# A nanobody against a DUF1330 domain

An arginine on a loop was the most distinctive residue of this site, with several nanobody side chains gathered around it. The target was a DUF1330 domain-containing protein from a Hyphomicrobiales bacterium.

Target sequence: MPAIMIALNTINRENPEALAAYADGAMPLIKAAGGKLAGRYVYEETIVGGGFPDVVFTVEFPSAQIIKDLFNSEAYQALIPHRNKAFTSFNVCICNAP

Starting nanobody: QVKLQESGGGLVQPGESLTLSCAVSVRIANVQKAGWYRQAPGKQREMVASITKSGRTKYLDSVKGRFTVSRDNTKNTVKLQMNSLKPEDTAIYYCNALAFRDLFLYDYWGQGTQVTVSS

The two are predicted to dock like this:
Amino acid sequence: MPAIMIALNTINRENPEALAAYADGAMPLIKAAGGKLAGRYVYEETIVGGGFPDVVFTVEFPSAQIIKDLFNSEAYQALIPHRNKAFTSFNVCICNAP
Amino acid sequence: QVKLQESGGGLVQPGESLTLSCAVSVRIANVQKAGWYRQAPGKQREMVASITKSGRTKYLDSVKGRFTVSRDNTKNTVKLQMNSLKPEDTAIYYCNALAFRDLFLYDYWGQGTQVTVSS
């Protein structure tokens, strides 16, 4: 059953090099796992509440287990130091496909 | 890679106007958000004006009504019209753009242009 990965990110504007390092490592892993971009949404304005991310991605994968295996893989885990520098907030969850 | 190059800075007297221009190396219509930041000596960089892909603008409170941000898709530029300039507007002004390179949204900056308003 296909699953949707939702990523909610806020960019660390003081470390753009880390974003490039993270992205260069993460993109091949996402692609190899069969991830396909389903949507990208850039924050524009708050209506209610606060603390919204800069960007929300939705990426479809062949299964939820593939998403879990990707994030638990040694190759992905090696990117976490770059990720921690690249974003001030980084949240990922799995959602049902409609 | 998105490249940004500012122009139009200079020395002016209070009450005068300047137009800053930022040449963008990619189609400006494909940039998610563009704008201008400034940094005065000893202060943190602050947002002055921004314009989104949809055309929605935002301004620093102290410049509202005096500054206008716009983009020109034909000339591939972002402009800042600065009217009624005050000494407190003295700063280095930086063009900024948010654009996707791949899945991720990247933050690009120009080198800055000096605006000096004499007292």
């Amino acid at each position: 059953m296909p699953a949707i990965m939702i990523a909610l990110n806020t960019i660390n504007r003081e470390n753009p090099e880390a974003l490039a390092a993270y992205a260069d490592g993460a993109m091949p892993l996402i692609k190899a796992a069969g991830g396909k971009l389903a949507g990208r949404y850039v924050y524009e304005e708050t209506i209610v509440g606060g603390g919204f991310p800069d960007v929300v991605f939705t990426v479809e994968f062949p299964s939820a287990q593939i998403i879990k295996d990707l994030f638990n893989s040694e190759a992905y885990q090696a990117l976490i130091p770059h990720r921690n520098k690249a974003f001030t907030s980084f949240n990922v969850c799995i959602c049902n496909a409609p | 890679q998105v490249k940004l190059q500012e122009s139009g800075g200079g020395l002016v007297q209070p009450g005068e106007s300047l137009t800053l221009s930022c040449a963008v190396s990619v189609r400006i219509a494909n940039v998610q958000k563009a704008g201008w930041y400034r940094q005065a000596p000893g202060k943190q960089r602050e947002m002055v004006a921004s314009i989104t892909k949809s055309g929605r603008t935002k301004y620093l409170d102290s410049v509202k009504g005096r500054f206008t941000v716009s983009r020109d898709n034909t000339k591939n530029t972002v402009k800042l019209q600065m009217n009624s300039l005050k000494p407190e507007d003295t700063a280095i002004y930086y063009c900024n753009a948010l654009a996707f390179r791949d899945l991720f949204l990247y933050d690009y900056w120009g080198q800055g242009t000096q605006v000096t308003v004499s007292s």

All the structures and binding effects here were inferred by computation, and none was observed experimentally. Numbering ran sequentially along each chain, without an antibody scheme.

That arginine, the target's Arg13, met the nanobody's framework and the base of CDR3. The rest of CDR3 lay across target helices and strands, while CDR2 faced an acidic loop. Each step mutated the nanobody and was compared with the baseline, the best design up to then.

## The acidic loop and the body of CDR3

Step 1, Arg56Tyr in CDR2, was predicted to bind about as well as the start, which remained the baseline. Tyrosine still lay against the target's Glu44 and Glu45 but gave up the salt bridge to Glu45, suggesting that this charge pair was dispensable.

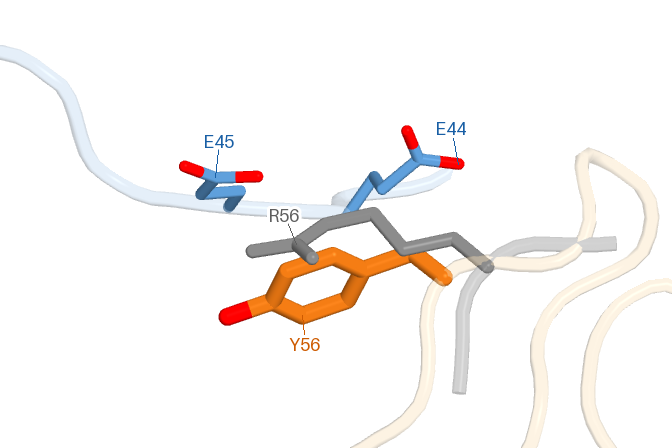
Arg56Tyr beside Glu44 and Glu45, with the old side chain gray, the new one orange and target residues blue. Throughout, dashed lines are the polar contacts of just the one model drawn; the discussion ignores those that don't recur across predictions.

Step 2 combined Phe100Gln, Arg101Leu and Phe104Asp in CDR3, and was expected to be a far weaker binder. Both phenylalanines had covered largely hydrophobic target surface, and Arg101 had paired with the target's Asp24. The variant could not be placed reliably, so its contacts were unknown.

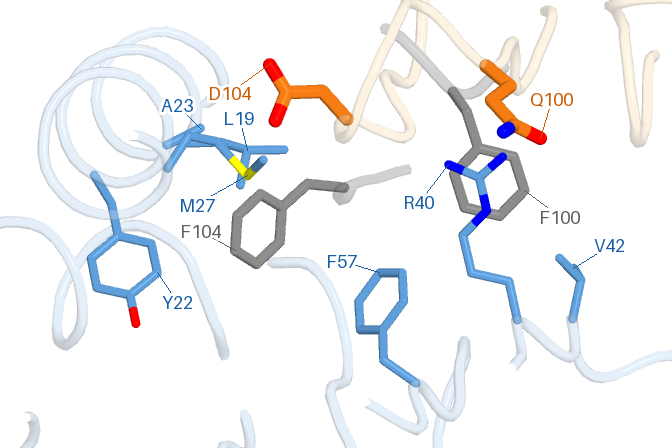
Phe104Asp and Phe100Gln overlaid on the baseline pose, near target Leu19, Met27, Val42 and Phe57.

Step 3, Phe100Tyr with Tyr106Pro, was predicted to bind worse. The more polar ring at 100 lost the target's Val55, while proline exchanged Ala20 for Ile11. The binder's Asp102 also lost a backbone hydrogen bond to target Arg40, perhaps because proline constrained CDR3.

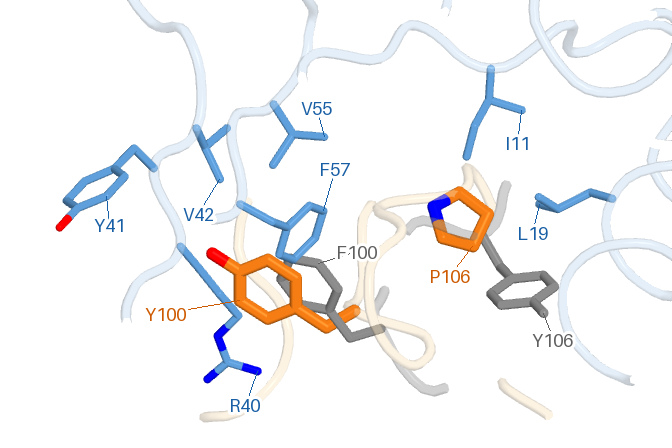
Phe100Tyr and Tyr106Pro near target Ile11, Leu19, Val55 and Phe57.

Step 4 paired Arg56Tyr with Phe104Asp, was predicted to bind better, and became the baseline. Of the phenylalanine's broad target contact, aspartate kept only Ala23 and Met27. Elsewhere, salt bridges formed from binder Arg45 to target Glu14 and from binder Asp102 to target Lys31. Since Arg56Tyr alone had been neutral, Phe104Asp probably drove the gain, perhaps by letting CDR3 resettle.

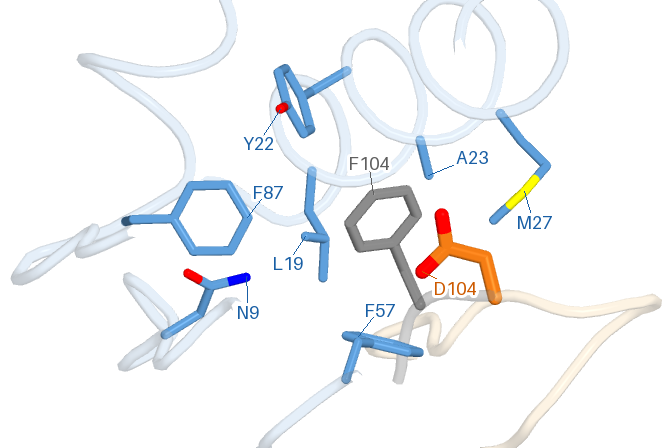
Phe104Asp among target Leu19, Tyr22, Ala23, Met27 and Phe57.

In step 5, Leu103Asp in CDR3 gave what was expected to be a stronger binder, and was carried forward. Like leucine, aspartate touched the target's Met27 and Leu37, but it added salt bridges to Lys31 and Arg40. An acid between these basic residues apparently outweighed the loss of the bridges gained in step 4.

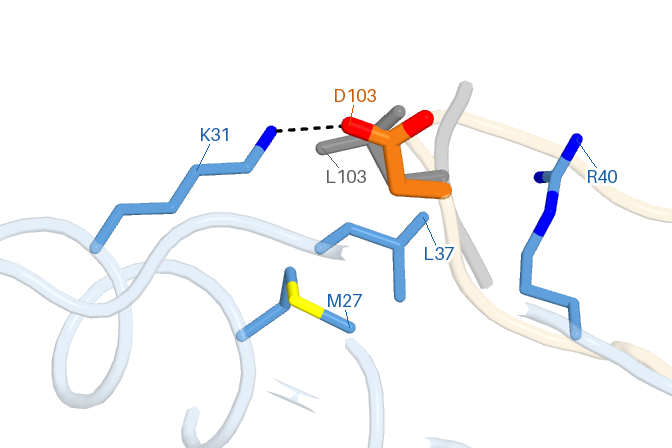
Leu103Asp beside target Met27, Lys31, Leu37 and Arg40.

## The CDR3 base and the CDR2 edge

Step 6, Leu98Asp near the base of CDR3, was predicted to bind far worse. Leucine had rested against the target's Arg13, but aspartate paired with Arg40 in a shifted pose. The binder's Asn96 lost its hydrogen bond to Arg13, and its Phe100 left target Val42 and Phe57.

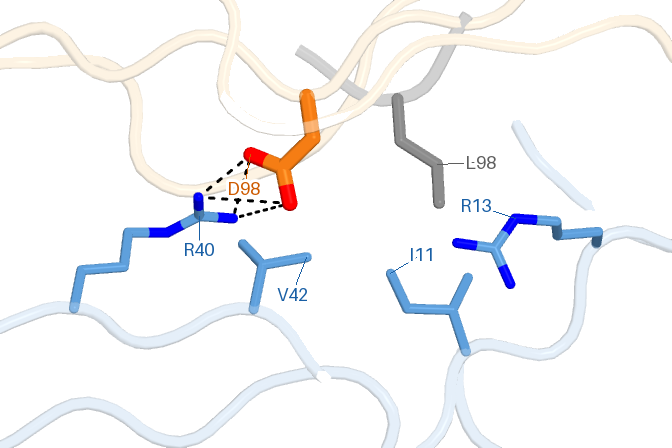
Leu98Asp near target Ile11, Arg13, Arg40 and Val42.

Step 7, Thr52Ser in CDR2, left predicted binding essentially unchanged and was not kept. Serine preserved the hydrogen bond to the target's Glu44, so threonine's methyl group seemed to add little.

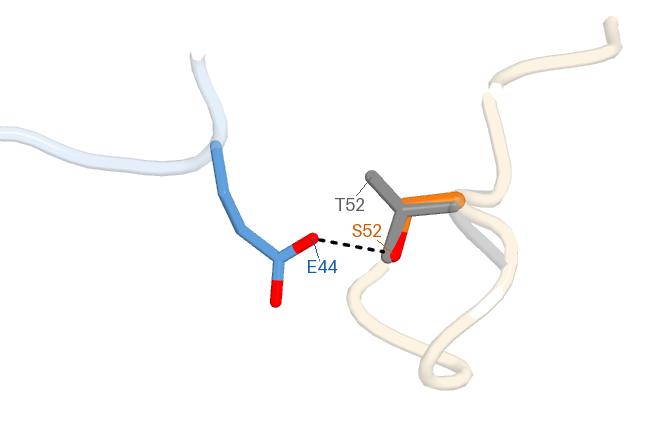
Thr52Ser beside target Glu44.

Step 8 joined Leu98Asp to Ala99Tyr and was expected to be a much weaker binder. This time Asp98 paired with the target's Arg13, while position 99 stayed free of lasting contact. The binder's Asp107, already a partner of Arg13, moved from target Pro16 to Leu19. These contacts hardly explained so large a drop.

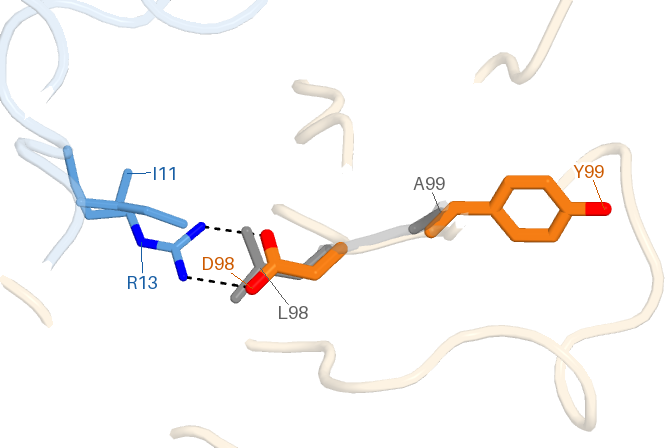
Leu98Asp and Ala99Tyr near target Ile11 and Arg13.

## The helical face and its surroundings

For step 9, Arg101Tyr with Tyr106Gln, the prediction was far worse binding. The target's Asp24 lost both the arginine's salt bridge and Tyr106's hydrogen bond, and glutamine only grazed the helix. The binder's Asp104 now sat near Asp24, probably repelling it, and Asp103 lost its bridge to target Lys31.

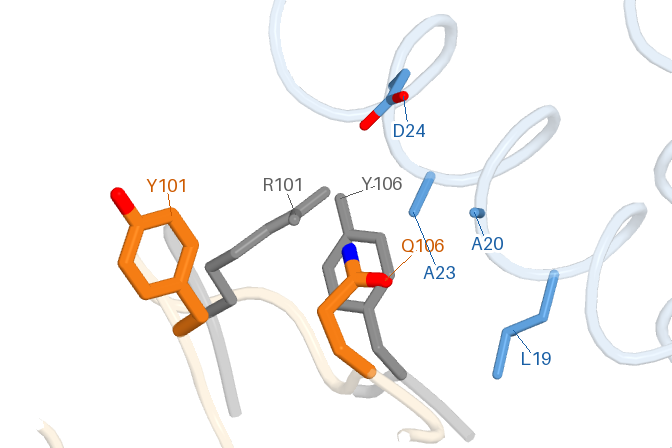
Tyr106Gln and Arg101Tyr near target Ala20, Ala23 and Asp24.

Step 10, Asp102Gly in CDR3, was predicted to bind much like the baseline, which stood. The aspartate had only brushed the target's Met27 and Lys31. Backbone hydrogen bonds from positions 102 and 103 to target Arg40 replaced Asp103's salt bridge there, apparently an even trade.

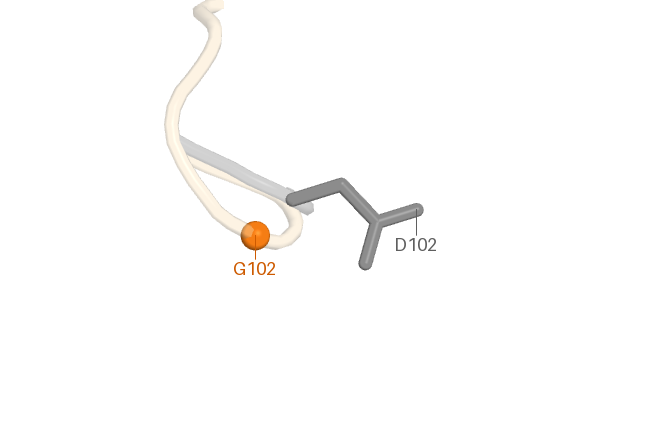
Asp102Gly, with no target residue near enough to be drawn.

Step 11 brought Ser54Pro and Tyr56Asp in CDR2 together with Leu98Ile, and was expected to be a far weaker binder. Proline removed a hydrogen bond to the target's Glu44, and aspartate put negative charge beside Glu44 and Glu45. Isoleucine still touched target Arg13, making the CDR2 mutations the likelier cause.

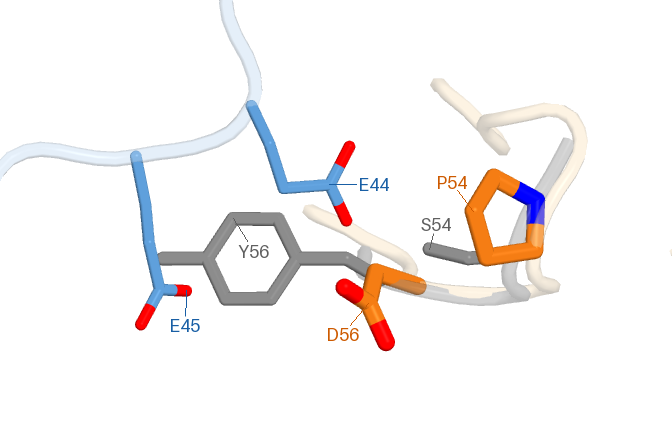
Tyr56Asp and Ser54Pro facing target Glu44 and Glu45.

With Asn96Tyr and Asp103Tyr, step 12 was predicted to bind much worse. Bulky rings replaced the CDR3 side chains that had hydrogen-bonded to the target's Arg13 and bridged Lys31 and Arg40. No trustworthy pose emerged to show what they did instead.

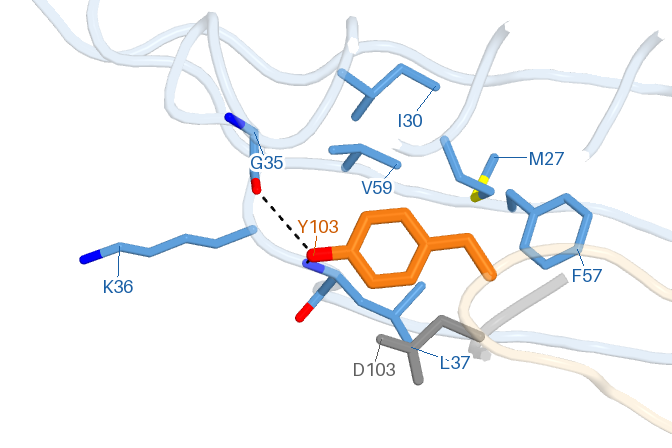
Asp103Tyr near target Met27, Ile30, Leu37 and Phe57.

Step 13, combining Tyr56Phe, Asp102Tyr and Asp104Ile, was expected to be a weaker binder. Phe56 and Ile104 kept their predecessors' contacts, and Tyr102 made a backbone hydrogen bond to the target's Arg40. The cost may have fallen on their neighbors, as binder Arg101 lost target Asp24, and Asp103 drew away from Met27 and Lys31.

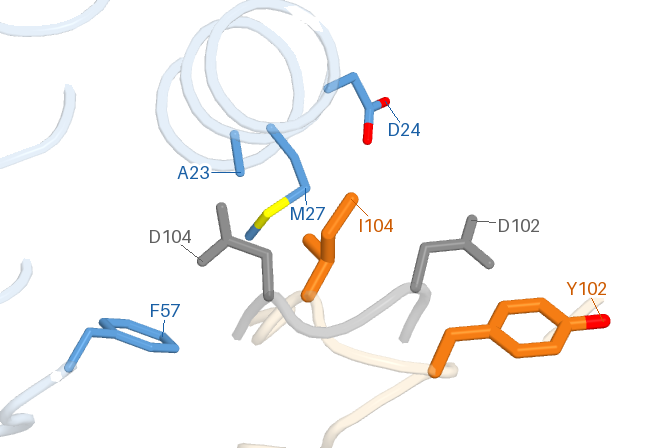
Asp104Ile and Asp102Tyr near target Ala23, Asp24, Met27 and Phe57.

Phe100Leu and Tyr106Thr, in step 14, were predicted to bind far worse. Leucine touched the target's Arg40 but no longer Val42 or Phe57, and threonine let go of Ala20, Ala23 and Asp24. The smaller side chains seemed unable to cover what the rings had.

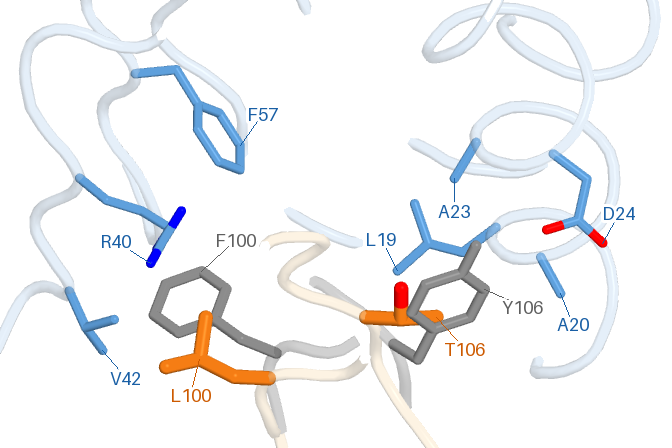
Tyr106Thr and Phe100Leu near target Ala20, Ala23, Asp24, Val42 and Phe57.

## Around the target's arginines

Step 15, Leu98Trp with Asp103Tyr, was expected to be a weaker binder. Tryptophan spread from the target's Arg13 onto Ile11, Val42 and Asp54, while binder Phe100 lost Val42. Tyr103 gave up the salt bridges to target Lys31 and Arg40, which the added bulk apparently could not replace.

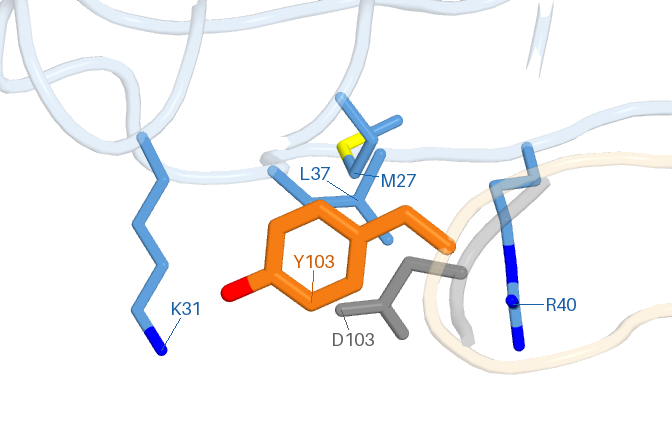
Asp103Tyr beside target Met27, Lys31, Leu37 and Arg40.

Step 16 combined Leu98Asp, Ala99Lys and Asp107Val in CDR3, was predicted to bind better, and became the baseline. Asp98 took over the salt bridge to the target's Arg13 from Asp107, and Val107 settled against hydrophobic Ile11 and Leu19. Lys99 had no lasting contact. Binder Arg45 regained target Glu14, although binder Lys33 came near the similarly charged Arg13.

Both earlier Leu98Asp variants had kept Asp107, so relocating the acid may have suited the site better than adding another. Lysine could also have offset the loop's negative charge, and neither contribution was isolated.

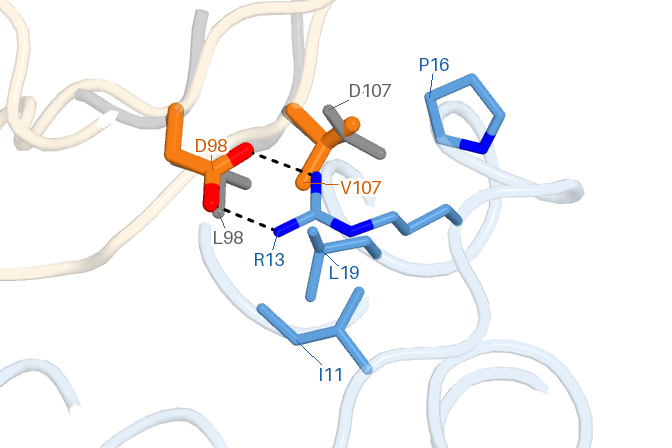
Asp107Val and Leu98Asp near target Ile11, Arg13, Pro16 and Leu19.

Step 17, with Asp102Trp, Asp103Ile and Tyr106Trp, was predicted to bind worse. Trp102 covered the target's Met27, Lys31 and Leu37, and Ile103 reached Phe57 and Val59. However, the salt bridges from 103 and the hydrogen bond from 106 to target Asp24 disappeared. Wider hydrophobic contact again seemed a poor exchange.

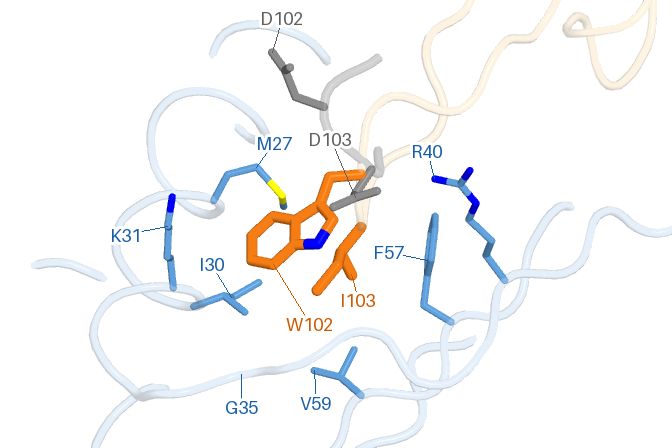
Asp103Ile and Asp102Trp near target Met27, Lys31, Arg40, Phe57 and Val59.

Step 18 introduced Asn96Leu, Asp98Tyr and Tyr106Phe, and was expected to be a weaker binder. The target's Arg13 lost a hydrogen bond and a salt bridge, though Tyr98 lay against it. Phe106 stayed on the helix but lacked the hydroxyl for target Asp24, and binder Asp103 lost its bridge to Lys31. These polar losses plausibly explained the decline.

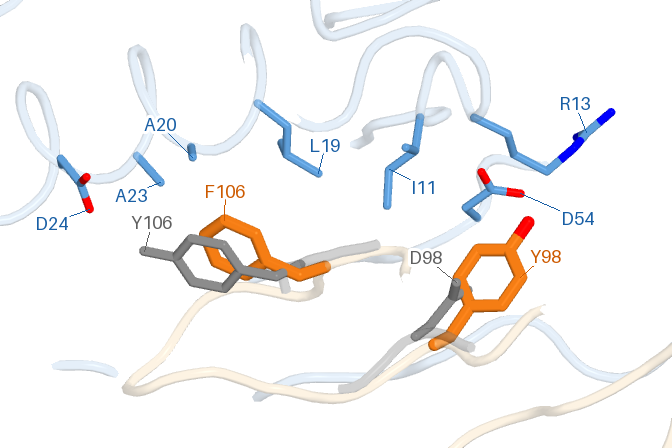
Tyr106Phe and Asp98Tyr near target Ile11, Arg13, Leu19, Ala23 and Asp24.

## The whole interface

The best design came from step 16 and carried Arg56Tyr, Leu98Asp, Ala99Lys, Leu103Asp, Phe104Asp and Asp107Val. It was predicted to bind far better than the start, with a confidently modelled interface.

Final nanobody: QVKLQESGGGLVQPGESLTLSCAVSVRIANVQKAGWYRQAPGKQREMVASITKSGYTKYLDSVKGRFTVSRDNTKNTVKLQMNSLKPEDTAIYYCNADKFRDDDLYVYWGQGTQVTVSS

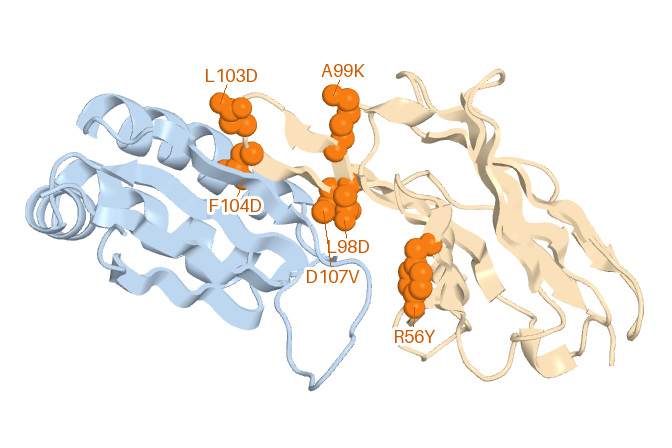
The final complex, with the target pale blue, the binder pale orange and side chains differing from the start as orange spheres.

The predictions favored polar partners for the target's charged residues. Its Arg13 was served by hydrogen bonds from binder Tyr37 and Asn96 and by an acid at 98, which succeeded only alongside Lys99 and Val107. Its Lys31 and Arg40 suited an aspartate at 103, and its Asp24 suited Arg101 and Tyr106.

Hydrophobic contact was favored selectively, with Phe100 on target Val42 and Phe57, and Val107 on Ile11 and Leu19, while aspartate did better than phenylalanine at 104. CDR2 offered hydroxyls at 52 and 54 to target Glu44, and positions 52, 56 and 102 tolerated some change.

Although mostly drawn from combined mutations, the predictions argued against an acid facing the target's Glu44 and Glu45, acids at both 98 and 107, smaller side chains at 100 and 106, and trading the polar contacts of 96, 103 and 106 for hydrophobic bulk.